# Designing a nanobody against a viral ParE-like toxin domain

The target is a viral ParE-like toxin domain-containing protein: MKKQVQLINGNFMRLHYKPQKKIIEKATKVANDFVSGTVRPRKLSNGLFQVLDISRTERIVIDKEKQIHLMSHEKYNDFVNQR

The starting binder is a nanobody: QVQLQESGGGLVQAGGSLRLSCAVSGSISNILFVDWYRQAPGKQRELVASLNRYDFEEYADSVKGRFTITRDNAKNTVYLQMNSLKPEDTAVYYCHAEAILSWDTGETAHYWGQGTQVTVSS

In silico complex, binder last:
């Protein structure tokens, strides 16, 4: 199982589940747009995370160290609520 | 603030086609999702199709292959093309949007249109 996807400019997106092909393709493009500065993530109310909504259930999470993560709905809830 | 106006509903024979329109105005750049829901008499409202700000499309299993959600950015309009219609597709169809209220807190709000009736006769 692939644990990360290479992005532009030496960046990586860490995978927290095995995404469907259409999700990983869209998420990779959106993550690259974030790295290039052409899309804006929303912040979460706790101030620790930024989010790009890929589908109703899958999200890109950017943590305070600016690491980029792709998560399913379940992993997203676990990650943001336990931190 | 986001305003949604549906149109295009009506009566159609089984096997026919219909295109619904949702005209979107207001704070359009803040929209995360534009969706179509439907509610048949005596049933709960259900998601039919969803289109996010990155053009990712999602569909209920009952409509996959028959319905297509699209966007015309020049007209700020989202469409639901409904093909091979069945009597069980009869419902009030609602346009829905989820939009960001605050980029700094991530707070969102939900906006609904008034609904448009689709009736599929056998």
């Amino acid at each position: 199982m692939k644990k990360q996807v290479q992005l532009i400019n030496g960046n990586f997106m860490r995978l927290h589940y095995k995404p469907q092909k259409k999700i990983i393709e869209k998420a990779t493009k959106v993550a690259n747009d974030f790295v290039s500065g052409t899309v804006r993530p929303r912040k979460l109310s706790n101030g620790l995370f930024q989010v790009l909504d890929i589908s109703r259930t899958e999200r890109i999470v950017i943590d305070k160290e600016k690491q980029i993560h792709l998560m399913s709905h379940e992993k997203y809830n676990d990650f943001v609520n336990q931190r | 603030q986001v305003q949604l106006q549906e149109s295009g509903g009506g009566l159609v024979q089984a096997g026919g086609s219909l295109r619904l329109s949702c005209a979107v105005s207001g704070s359009i750049s803040n929209i995360l999702f534009v969706d179509w829901y439907r509610q048949a008499p005596g049933k709960q409202r259900e998601l039919v199709a969803s289109l996010n700000r990155y053009d990712f499309e999602e569909y209920a299993d009952s409509v996959k292959g028959r319905f297509t959600i699209t966007r015309d950015n020049a007209k700020n309009t989202v469409y639901l093309q409904m093909n091979s219609l069945k009597p069980e597709d009869t419902a009030v169809y609602y346009c829905h949007a989820e939009a960001i209220l605050s980029w700094d807190t991530g707070e969102t709000a939900h906006y609904w249109g008034q609904g448009t009736q689709v009736t599929v006769s056998s």

The site spans a target helix carrying Lys22, Ile23, Lys26 and Val30, a loop from Val39 to Ser45, and a strand-and-loop stretch from Leu52 to Arg59. Numbering is sequential along each chain, with no antibody scheme. All structures and outcomes here are model predictions, plausible but untested by experiment. Each design is made from, and compared with, the best so far, called the reference.

Design 1 is N52L+T105S. Binder Asn52 in CDR2 hydrogen-bonds to the backbone of target Asp53 and Ile54, while Thr105 in CDR3 pairs backbone to backbone with target Ser45. The predicted verdict on binding is strongly unfavorable, and the model finds no reliable docking. Leucine cannot make those side-chain hydrogen bonds, a plausible cause, but the two replacements cannot be separated.

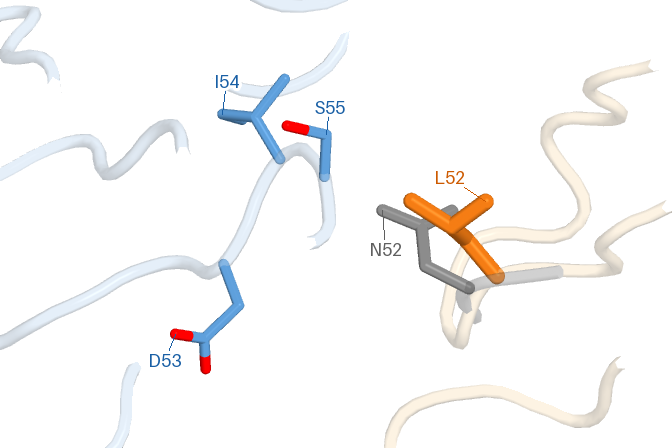
N52L beside target Asp53, Ile54 and Ser55, with the old side chain gray, the new one orange and target residues blue. In every panel, a dashed line is a polar contact in that particular model; only those that persist from model to model count as bonds in the text.

Design 2 is G106N. The backbone of Gly106 in CDR3 hydrogen-bonds to target Arg42 and Lys43. Predicted binding drops sharply, leaving no trustworthy complex. This close backbone approach may need glycine's small size or flexibility.

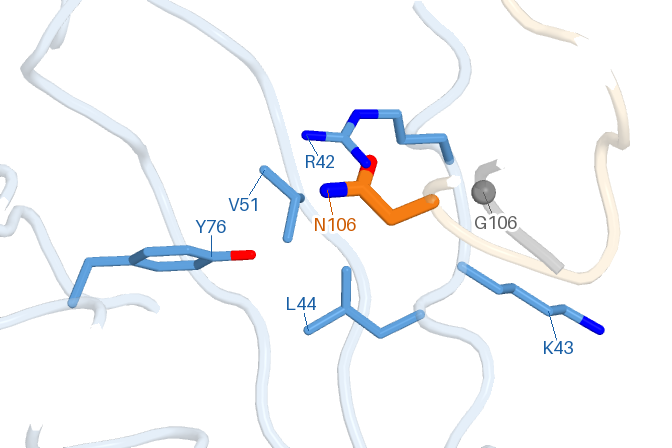
G106N laid onto the earlier design's pose, near target Arg42, Lys43 and Leu44.

Design 3 is D35Q. Asp35, on the binder's CDR1 side, forms a salt bridge with target Arg56. The complex is predicted to form more readily, and this becomes the reference. Gln35 only grazes Arg56, and binder Glu98 loses its salt bridge to it too, while framework Leu47 now packs against it. Perhaps this arginine is better served by packing than by partly buried charge pairs, which are costly to strip of water.

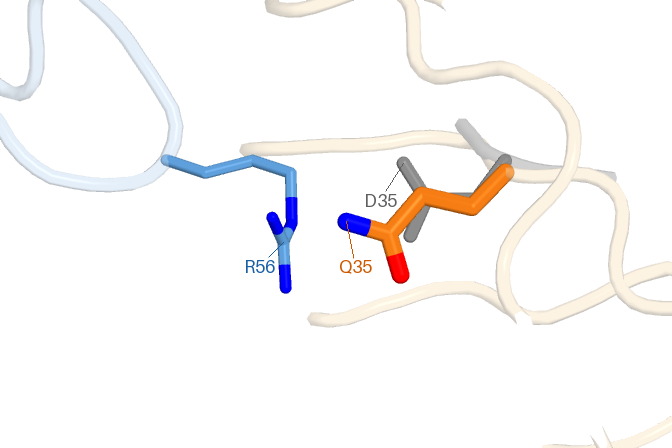
D35Q beside target Arg56.

Design 4 is S50R+T108D. Ser50 in CDR2 brushes target Arg56, and Thr108 in CDR3 has no consistent target contact. On this prediction, binding would be much weaker, with no dependable placement of the binder. A bulky positive side chain beside Arg56 is a reasonable suspect, although Asp108 could also contribute.

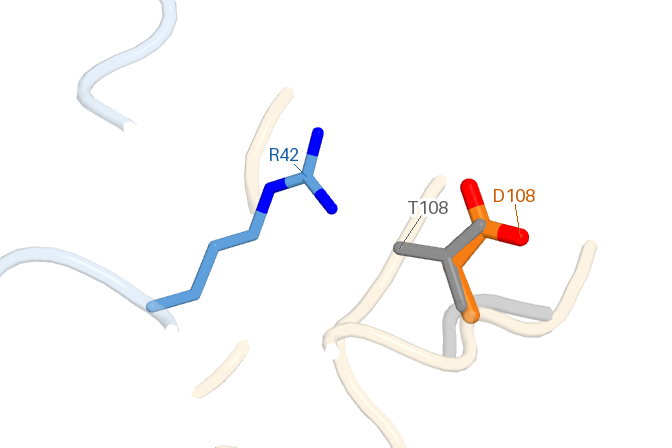
T108D laid onto the earlier design's pose, near target Arg42.

Design 5 is F56V. Phe56 in CDR2 lies against target Lys22, Ile23, Lys26 and Ser55. Relative to the reference, this is predicted to bind far worse, and no convincing complex emerges. Valine is probably too short to cover the isoleucine and the nonpolar stems of the lysines.

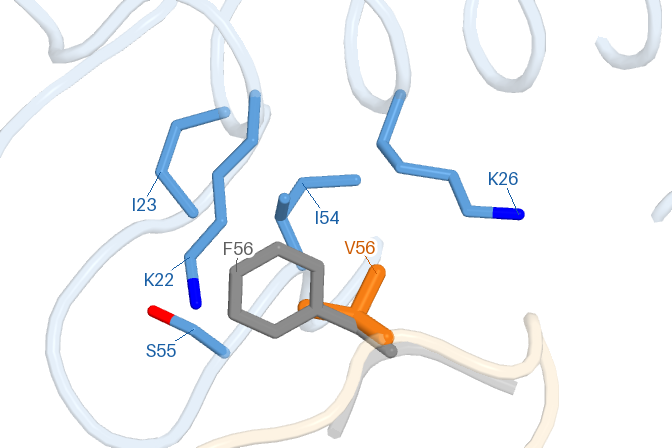
F56V among target Lys22, Ile23, Lys26 and Ser55.

Design 6 is F56Q, replacing the same ring on the target helix. The binder shows a loss of predicted affinity. Gln56 touches only target Lys26, hydrogen-bonding to its backbone, and the nanobody shifts. Binder Leu32 and Phe33 gain packing, but Asn52 and Tyr54 each lose a hydrogen bond and Leu47 leaves target Arg56. A polar chain apparently cannot hold CDR2 as the ring does.

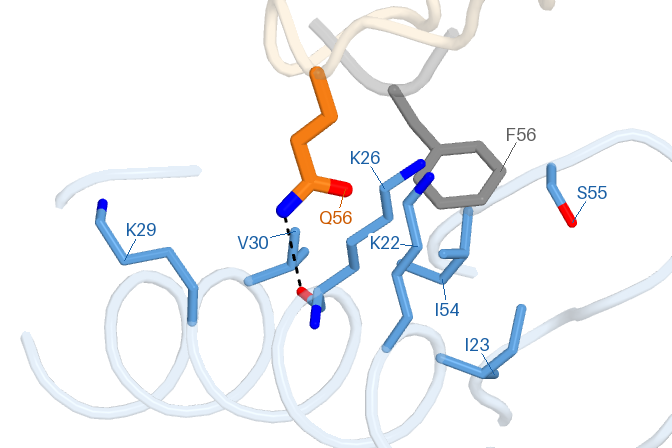
F56Q with target Lys22, Ile23, Lys26 and Val30.

Design 7 is N52S. Binder Asn52 hydrogen-bonds to the backbone of target Asp53 and Ile54. The computed verdict is favorable, and Ser52 is carried forward. It keeps only the Ile54 bond, while binder Tyr54 gains packing on Ile54. The smaller polar residue may let CDR2 settle better, even though Thr105 loses packing on target Ser45 and binder Glu58 comes near the target's own Glu58.

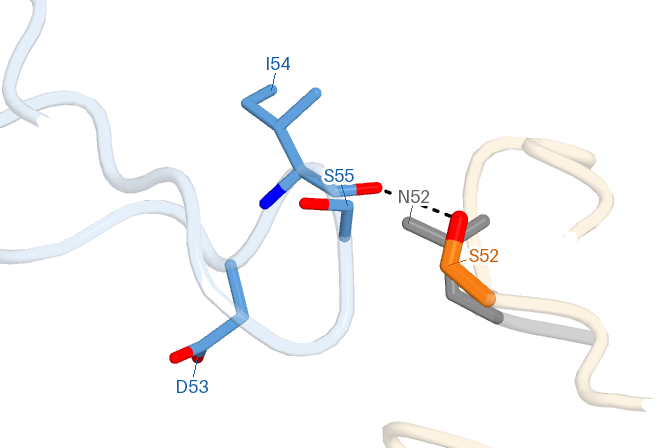
N52S beside target Asp53, Ile54 and Ser55.

Design 8 is F33W. Phe33 in CDR1 rests on target Asp53, Ser55 and Arg56. Predicted binding falls steeply. Trp33 keeps those partners and adds Arg59, but CDR2 rearranges: Ser50 leaves target Arg56, Phe56 trades Lys22 for Ile54, and the backbone bond to Lys26 passes from binder Tyr54 to Asp55. The larger ring probably displaces its neighbors, and a new bond from Gln35 to Arg56 does not compensate.

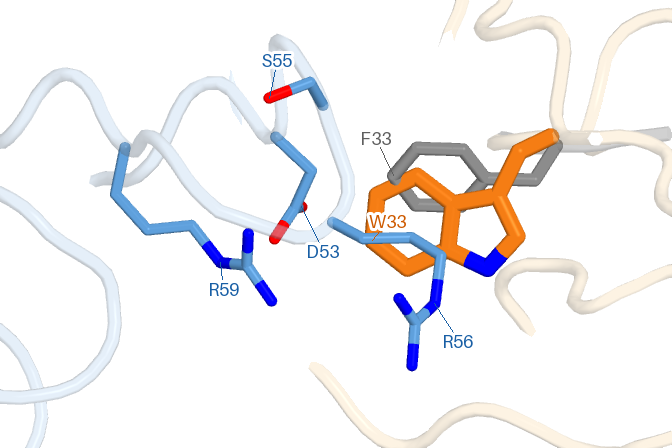
F33W with target Asp53, Ser55, Arg56 and Arg59.

Design 9 is E58N. Binder Glu58 in CDR2 packs against target Ser55 and Arg56, hydrogen-bonds to the Arg56 backbone, and sits near target Glu58. The modelled complex forms less readily. Asn58 removes the like-charge pairing, keeps the Arg56 contacts and bonds to target Thr57, but leaves Ser55. Binder Tyr54 again yields its Lys26 bond and Phe56 loses Lys22, so an altered grip on the helix may outweigh the local gains.

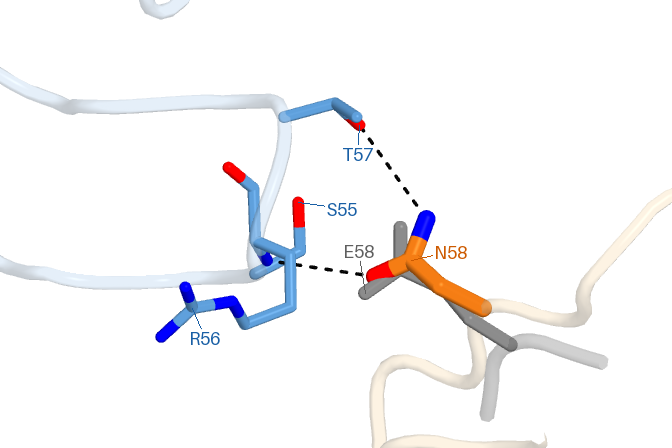
E58N beside target Ser55, Arg56 and Thr57.

Design 10 is D104N. Asp104 in CDR3 only skims target Lys43 and Leu44. On this prediction, binding would be about the same, and the reference stands. Asn104 is equally peripheral, suggesting that the charge here contributes little.

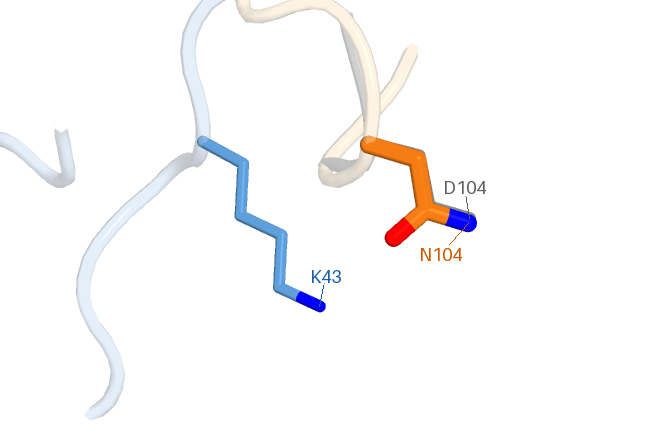
D104N near target Lys43.

Design 11 is Y54D. Tyr54 in CDR2 contacts target Val30, Val39, Asp53 and Ile54, and its backbone hydrogen-bonds to Lys26. The design is expected to bind far worse than the reference, and cannot be docked with confidence. Aspartate would strip the cover from a largely hydrophobic patch and put a negative charge near target Asp53.

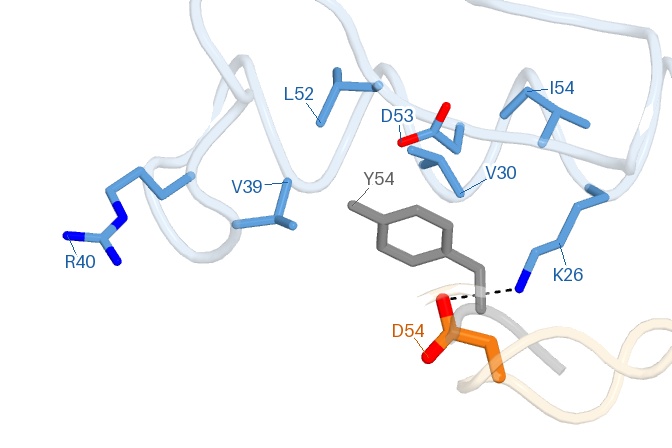
Y54D among target Lys26, Val30, Val39, Asp53 and Ile54.

Design 12 is E57D+I100L. Glu57 in CDR2 hardly reaches target Lys22, and Ile100 in CDR3 leans on target Arg42. The binder gains predicted affinity and becomes the reference. Asp57 makes a salt bridge and a backbone hydrogen bond with Lys22, while Leu100 retains the Arg42 packing. Binder Tyr54 adds target Leu52, and Leu32 loses packing on target Asp53. The Lys22 contacts are an attractive explanation, but neither replacement is tested alone.

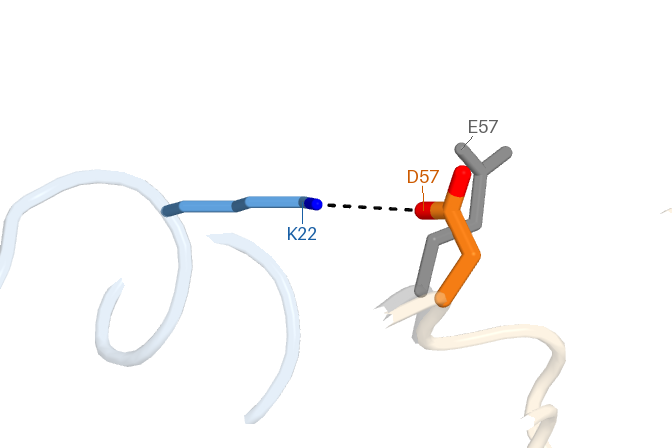
E57D beside target Lys22.

Design 13 is L32A. Leu32 in CDR1 makes only glancing contact with target Arg42 and Asp53. The predicted verdict is strongly unfavorable, with no reliable binding arrangement. Such light contacts do not explain this; the leucine may support the binder's own loops.

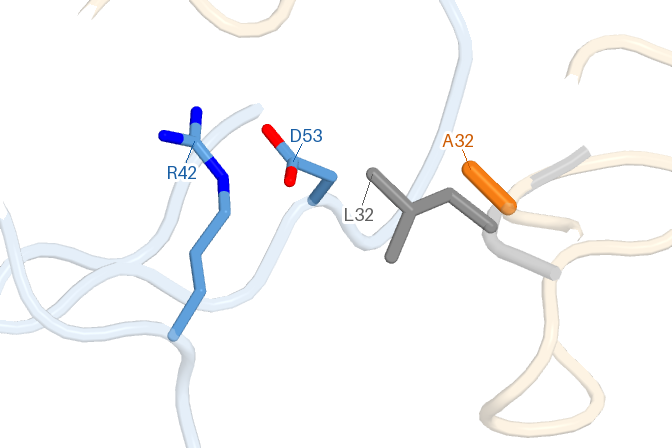
L32A near target Arg42 and Asp53.

Design 14 is F56W. Binder Phe56 still covers target Lys22, Ile23, Lys26 and Ser55. Predicted binding goes down a long way, and the docking becomes uncertain. Alongside the valine and glutamine results, this suggests a space fitted to a phenyl ring, with too little room for an indole.

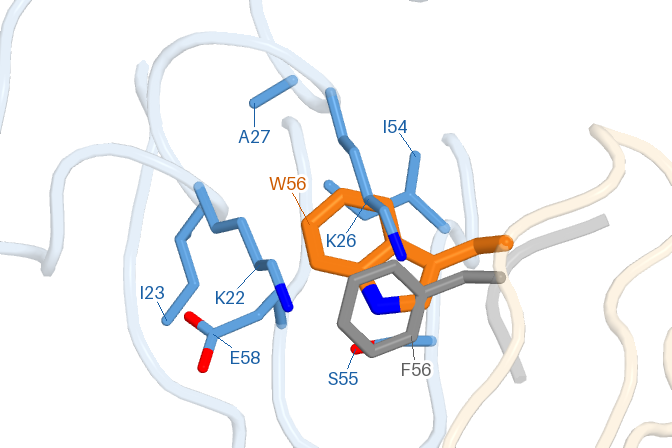
F56W among target Lys22, Ile23, Lys26 and Ser55.

Design 15 is F33T+G106E. Binder Phe33 packs against target Asp53, Ser55 and Arg56, and Gly106 pairs with the backbone of target Lys43. The complex is predicted to form much less readily. Thr33 retains only Arg56, and Glu106 loses the backbone bond, merely brushing target Arg42, Leu44 and Tyr76. Binder Leu47 and Ser50 also come off Arg56. Either replacement could be responsible, though the result agrees with design 2 on keeping glycine.

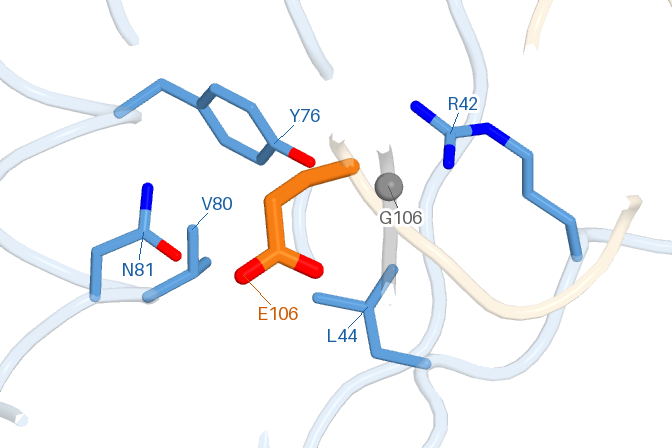
G106E near target Arg42, Leu44 and Tyr76, with the old binder laid onto the new pose.

Design 16 is Y54W. Binder Tyr54 covers target Val30, Val39, Leu52, Asp53 and Ile54, with its backbone bonded to Lys26. On this prediction, binding would be weaker. Trp54 keeps most of these contacts, adds packing on Lys26 and hydrogen-bonds to the Asp53 backbone instead of packing there. The contacts offer no clear reason for the loss, though the larger ring may fit less comfortably.

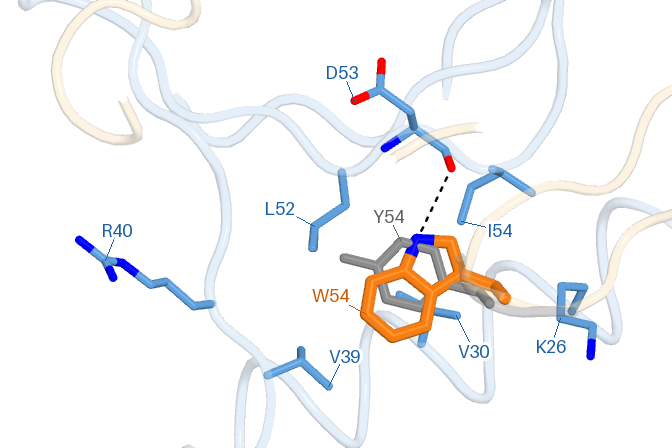
Y54W among target Lys26, Val30, Val39, Leu52, Asp53 and Ile54.

The best overall is design 12, carrying D35Q+N52S+E57D+I100L, with a confidently modelled interface and predicted binding far better than the starting binder's: QVQLQESGGGLVQAGGSLRLSCAVSGSISNILFVQWYRQAPGKQRELVASLSRYDFDEYADSVKGRFTITRDNAKNTVYLQMNSLKPEDTAVYYCHAEALLSWDTGETAHYWGQGTQVTVSS

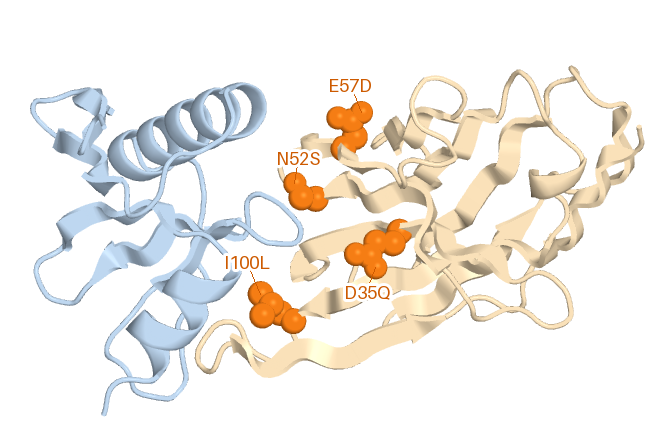
The final complex, target pale blue and binder pale orange, with side chains that differ from the start as orange spheres.

The predictions favor a binder with three well-fitted aromatic rings: Phe56 on the target helix, Tyr54 on the hydrophobic patch around target Val30, Val39, Leu52 and Ile54, and Phe33 over target Asp53, Ser55 and Arg56. Tryptophan fares worse at all three, as do the smaller or polar residues tried at 54 and 56.

Around these rings, the model prefers a small hydrogen-bonding serine at binder position 52, glutamate over asparagine at 58, and neutral glutamine over aspartate at 35, with Leu47 and Ser50 packing on target Arg56. Asp57 pairs with target Lys22 and Leu100 rests on Arg42, though their benefit is seen only together.

In CDR3, Trp103, never varied, lies along target Arg40 to Arg42 and joins Thr105 and Gly106 in backbone bonds to target Lys43 and Ser45. Position 104 accepts aspartate or asparagine. The predictions argue against adding a side chain at 106, trimming Leu32 and, less certainly, placing leucine at 52 or arginine at 50.